The target is a bacterial phosphoesterase: MKIAVLSDTHGNYPLAIKMLDRISDLDCIIHLGDVLHDADIIEQALCIPVIKLAGNCDSSPKVKREFLLNICGKSIFLSHGDLYRVKSGIGRIYEKAFSVSADIVLYGHTHVPAVQKKGEILLVNPGSLKEAEVPQSLAIIHLNDTEASAEIILVKDVDLSETLFA

The starting binder was a nanobody (VHH), numbered sequentially along its chain: QVQLVESGGGLVQAGGSLRLSCAASGYTFSILEMGWFRQAPGKEREGVAAMDTGNGKTLYADSVKGRFTISRDKGKNTVYLQMDSLKPEDTATYYCAALVLRRGGGFTTQWGQGTQVTVSS

All effects on binding were estimated from computed structures, and none has been tested by experiment.

The first trial introduced D52N into the binder's CDR2, and the variant was expected to be a much stronger binder. The aspartate had formed a salt bridge with target K18, whereas the neutral amide hydrogen-bonded to target N12 and rested against P14. Nearby, binder T53 gained a hydrogen bond to target Y13, binder N55 a backbone-to-backbone bond with target G11, and binder K57 a contact with target E131. This broader engagement of the loop probably outweighed the lost ion pair. The variant became the parent sequence.

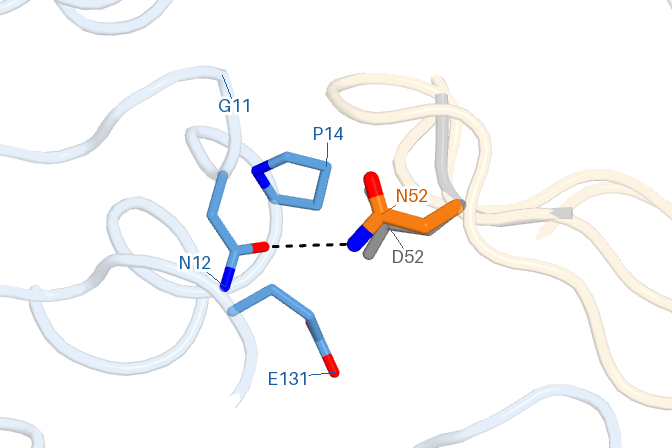
D52N with target G11, N12, P14 and E131, showing the old side chain in gray, the new one in orange and the target residues in blue. The close-ups each come from a single predicted structure, whose polar contacts are dashed; the text goes by what most predictions agree on, which may be fewer bonds.

For E33N, in CDR1, the predicted effect was strongly negative. The glutamate had paired with target K18, lain against T163 and L164, and hydrogen-bonded to the L164 backbone. With asparagine, the binder could not be placed reliably, suggesting that a shorter, uncharged side chain could not link these parts of the target.

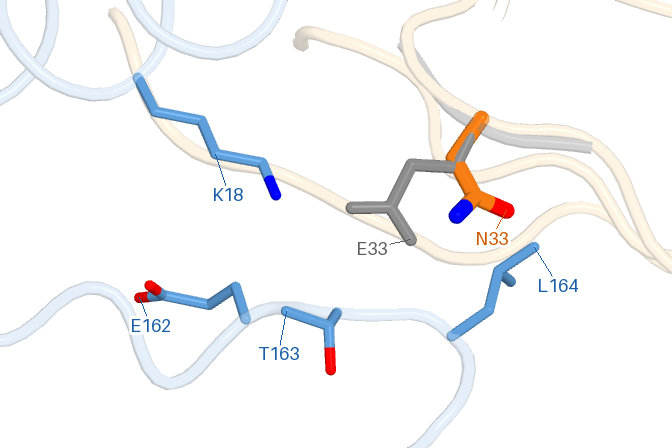
E33N with target K18, E162, T163 and L164.

G105L, in CDR3, was expected to give a much weaker binder. The glycine had only grazed target D21, and leucine found no stable partner. Binder L101 also lost its contact with target I17, and binder G106 its backbone hydrogen bond to D21. Glycine may have allowed a loop shape that positioned these neighbors.

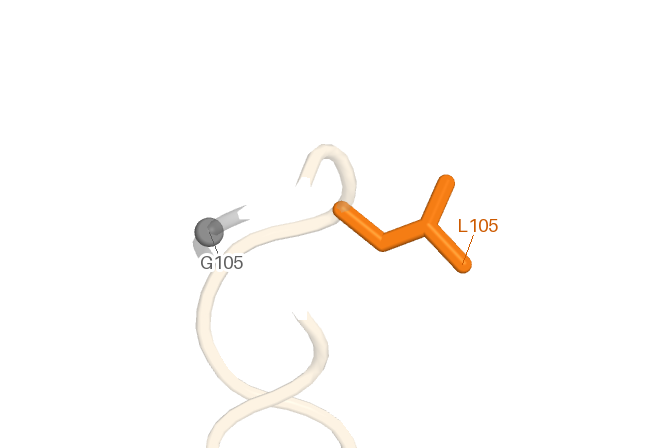
G105L, with the old binder superimposed on the new pose.

The next trial, F107N in CDR3, had a strongly negative predicted effect. The phenyl ring had lain across target K18, D21 and E162. Asparagine hydrogen-bonded to E162, and binder L101 gained contact with D21, but these gains apparently could not replace the ring. Even charged side chains offer methylene groups against which a nonpolar surface can rest.

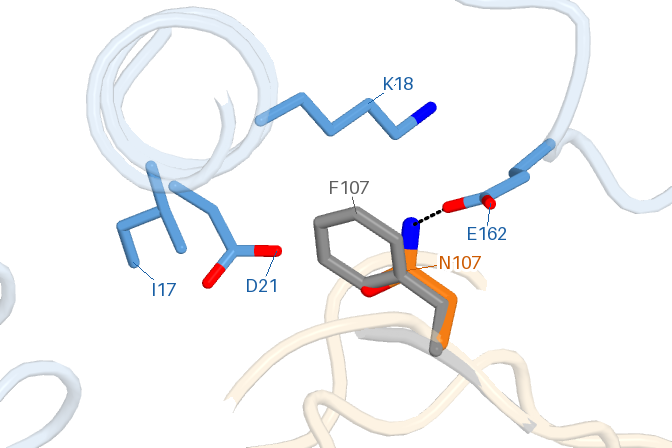
F107N beside target I17, K18, D21 and E162.

With F107Y, the nanobody was expected to be a much weaker binder than the parent sequence. Tyrosine retained the ring that had met target K18, D21 and E162, yet no dependable binding arrangement emerged. The added hydroxyl may have lacked room or been costly to bury, though no contacts were available to confirm this.

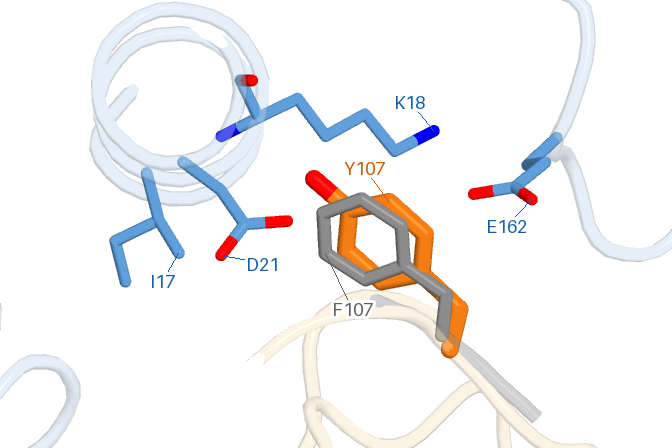
F107Y beside target I17, K18, D21 and E162.

At the adjacent binder position, the predicted effect of G106R was negative. The backbone hydrogen bond to target D21 gave way to a marginal contact, and binder L101 lost touch with target I17. Despite its complementary charge, arginine made no salt bridge with D21. Backbone freedom seemed to matter more here.

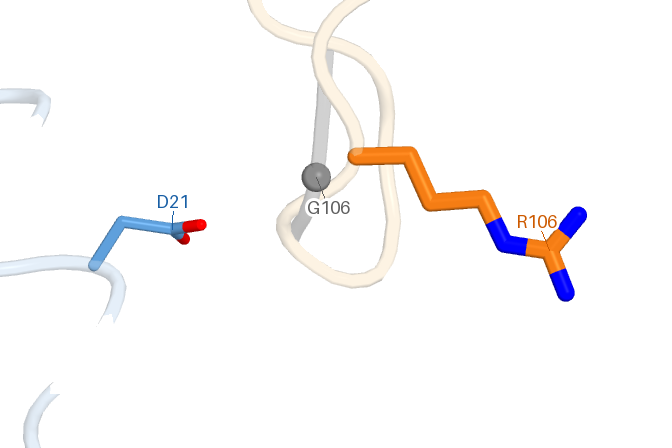
G106R near target D21.

L99M, also in CDR3, was expected to produce a weaker binder. Leucine had nestled against target T163 and L164, and methionine kept both while reaching K18 and E162. The contacts alone did not explain the decline, although immobilizing a more flexible chain can carry a cost.

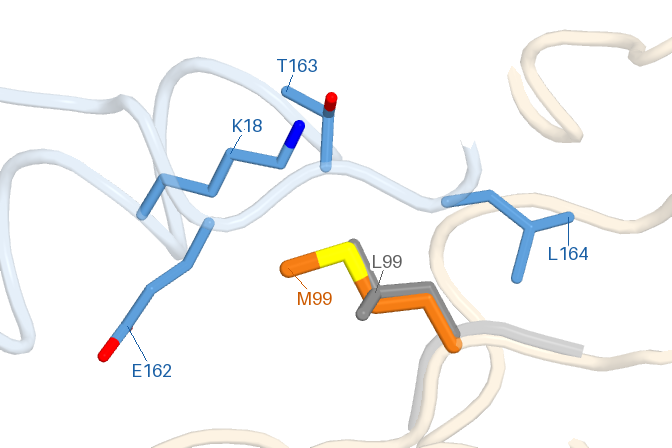
L99M with target K18, E162, T163 and L164.

In CDR1, the mutation I31L had a strongly negative predicted effect. Isoleucine had merely brushed target Y13, but its isomer left the binder's placement uncertain. So slight a contact could hardly account for this; perhaps the β-branched side chain helped to shape the loop.

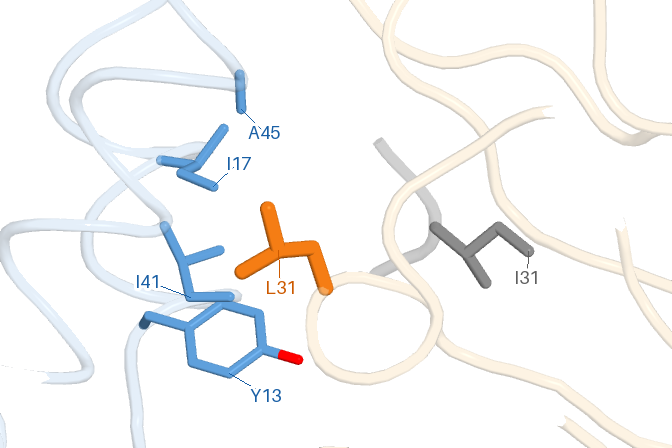
I31L with target Y13, I17, I41 and A45.

A weaker binder was expected from L101M in CDR3. Leucine had occupied a hydrophobic patch formed by the target's helical residues I17, A45 and L46. Methionine retained I17 and L46 but exchanged A45 for D21, plausibly a poor trade of nonpolar contact for an acidic neighbor.

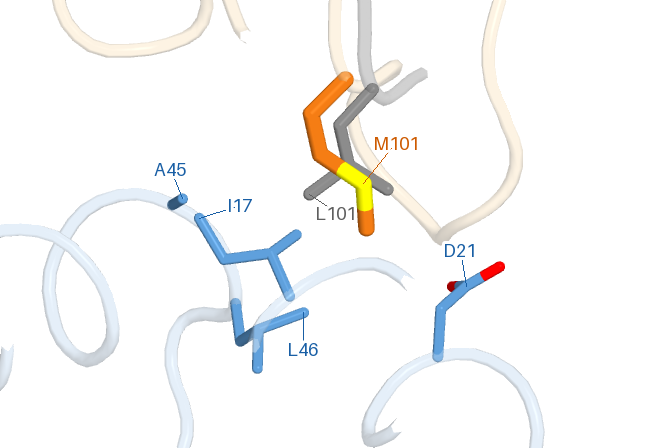
L101M among target I17, D21, A45 and L46.

The predicted effect of L99K in CDR3 was strongly negative. Whereas leucine had sat against target T163 and L164, the lysine variant yielded no trustworthy model of the complex. Removing water from a positive charge beside target L164, with target K18 nearby, was a possible penalty.

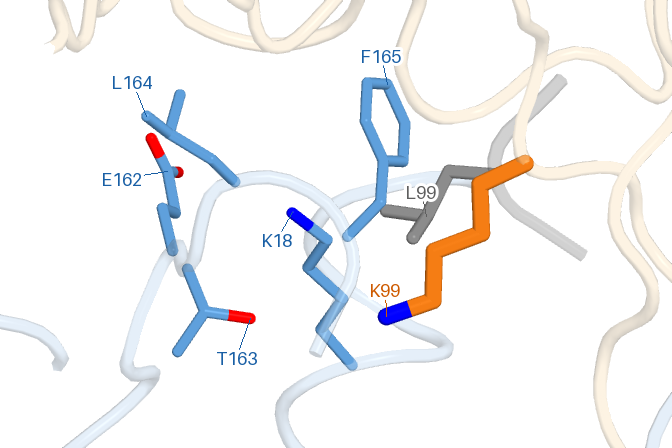
L99K with target K18, E162, T163, L164 and F165.

The CDR1 variant L32V was expected to be a much weaker binder. Leucine had spanned P14, I17 and K18 on a target helix, while the shorter valine reached only P14 and I17. Binder F107 gained contact with target I17, which apparently did not make up for the reduced coverage.

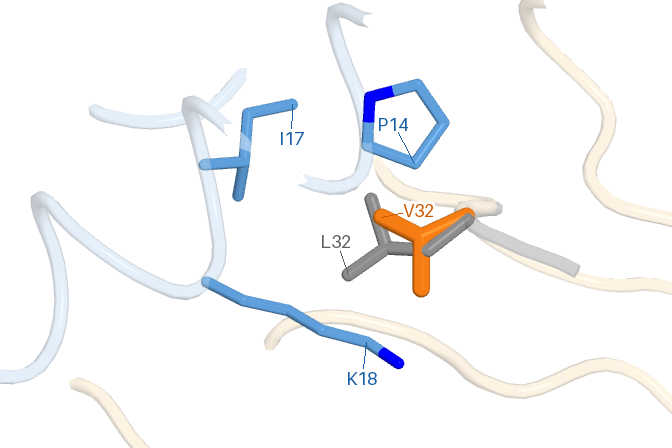
L32V against target P14, I17 and K18.

L99H, in CDR3, left predicted binding essentially unchanged. Histidine preserved the contacts with target T163 and L164 and added E162. However, binder E33 no longer lay against T163, nor binder F107 against E162. Gains and losses may have canceled, and the parent sequence kept its leucine.

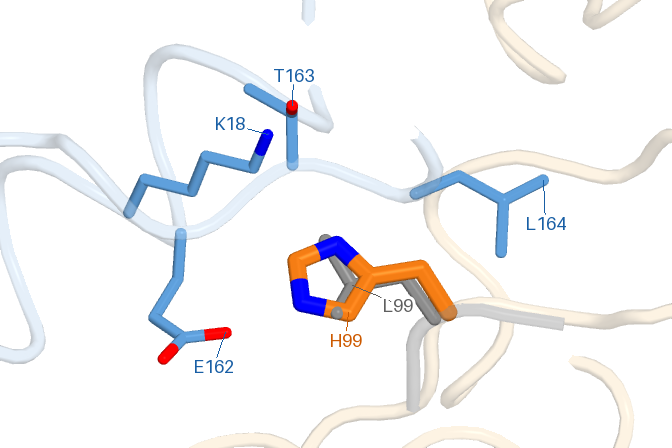
L99H with target K18, E162, T163 and L164.

For G35N in CDR1, the predicted effect was negative. Asparagine made fuller contact with target L164 than glycine had, but binder E33 lost its packing against that residue, and binder T53 lost a hydrogen bond to target Y13. Filling this space appeared to disturb more useful interactions.

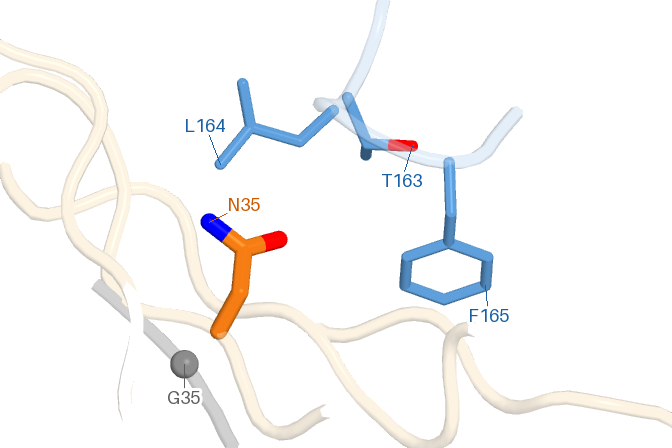
G35N near target T163, L164 and F165.

L32M was expected to make the nanobody a weaker binder. Like valine at this CDR1 position, methionine met target P14 and I17 but missed K18, and binder F29 also lost contact with target A45. Since a shorter and a longer chain both fell behind, leucine's particular shape probably mattered.

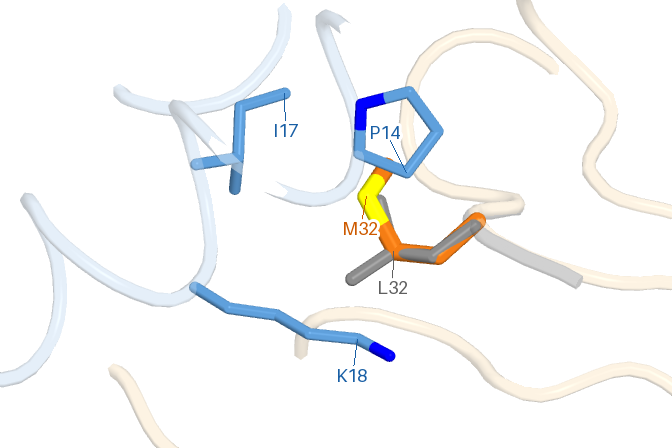
L32M against target P14, I17 and K18.

In the same loop, F29G had a negative predicted effect. The ring had rested on target Q44 and A45, whereas glycine only skimmed I41 and A45. Removing the side chain presumably uncovered this helical surface and may also have loosened CDR1.

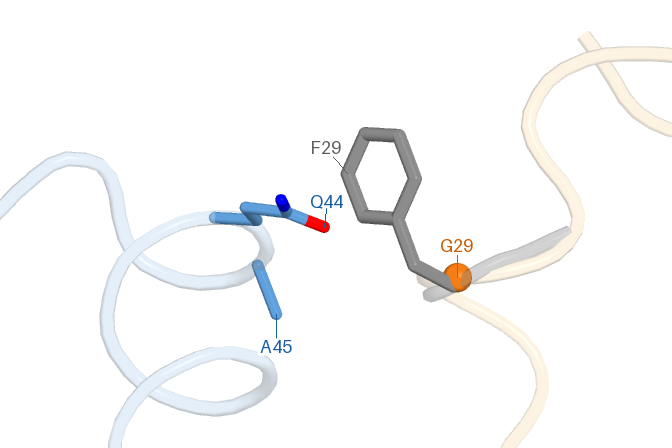
F29G beside target Q44 and A45.

The CDR2 mutation T53A was expected to yield a stronger binder. Threonine had hydrogen-bonded to target Y13 through both its backbone and its side chain, and alanine kept only the backbone bond. No new contact explained the gain, though the hydroxyl may have cost more to desolvate than its bond returned. D52N/T53A became the parent sequence.

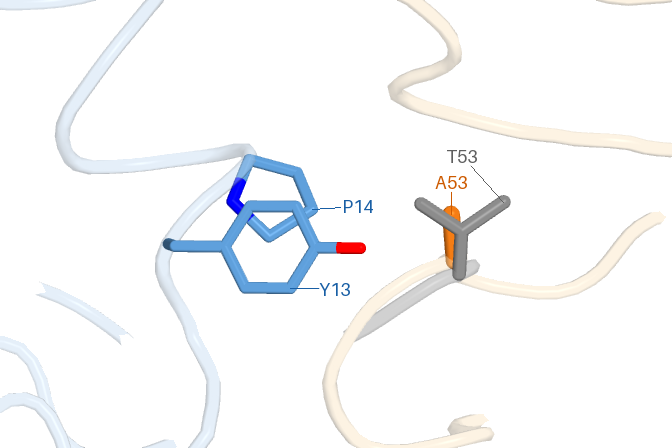
T53A with target Y13 and P14.

On this background, L101F in CDR3 was predicted to be about neutral. Phenylalanine preserved the contacts with target I17, A45 and L46 and extended to D21, but binder G106 lost its backbone hydrogen bond to D21. The changes plausibly offset each other, and the mutation was not retained.

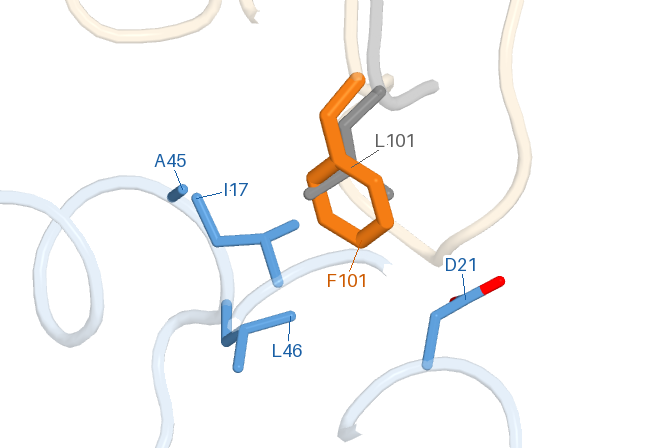
L101F among target I17, D21, A45 and L46.

For L101Y, the predicted effect was positive. Tyrosine covered target I17, A45 and L46, as leucine had, and both touched and hydrogen-bonded to D21. Binder E33 also gained a hydrogen bond to target T163. Comparison with phenylalanine suggested that the hydroxyl supplied the advantage by satisfying the acidic rim of the hydrophobic patch. The mutation was kept.

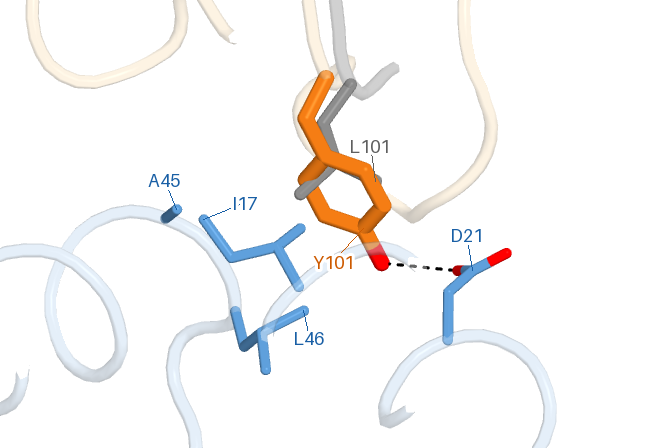
L101Y among target I17, D21, A45 and L46.

The best design overall, D52N/T53A/L101Y, had a confidently modeled interface and was expected to be a much stronger binder than the starting nanobody: QVQLVESGGGLVQAGGSLRLSCAASGYTFSILEMGWFRQAPGKEREGVAAMNAGNGKTLYADSVKGRFTISRDKGKNTVYLQMDSLKPEDTATYYCAALVYRRGGGFTTQWGQGTQVTVSS

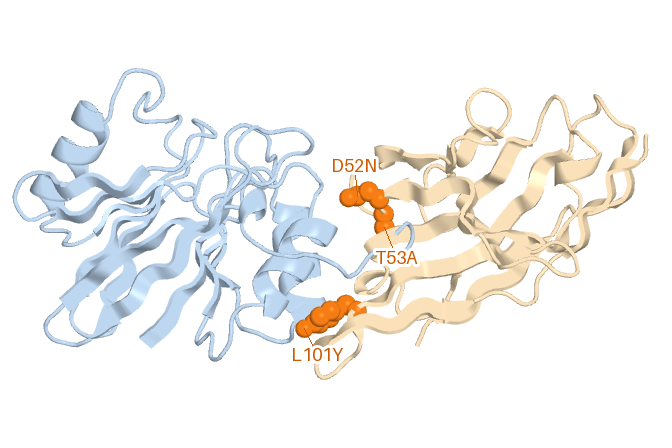
The final complex, with the target in pale blue, the binder in pale orange and the side chains of D52N/T53A/L101Y as orange spheres.

Against this target, the predictions favored closely fitted nonpolar side chains bordered by well-placed polar groups. The target helices were best matched by binder F29, L32 and F107, together with Y101, whose ring covered hydrophobic surface while its hydroxyl reached target D21. Along the target's T163–F165 loop, the models favored an acidic E33 in the binder, which also paired with target K18, and leucine or histidine at binder position 99. Binder F37, A50 and L59 met the same loop but were not varied. In CDR2, a neutral amide at 52 and a small side chain at 53 suited target G11–P14, while binder N55 and K57 engaged target E131.

The predictions disfavored replacing the binder's glycines at 35, 105 and 106 with larger residues, placing lysine at 99, exchanging leucine for methionine at 32, 99 or 101, and removing the rings at 29 or 107. Even the conservative mutations I31L, L32V and F107Y carried large predicted penalties, and an added contact tended not to help when it displaced an existing one.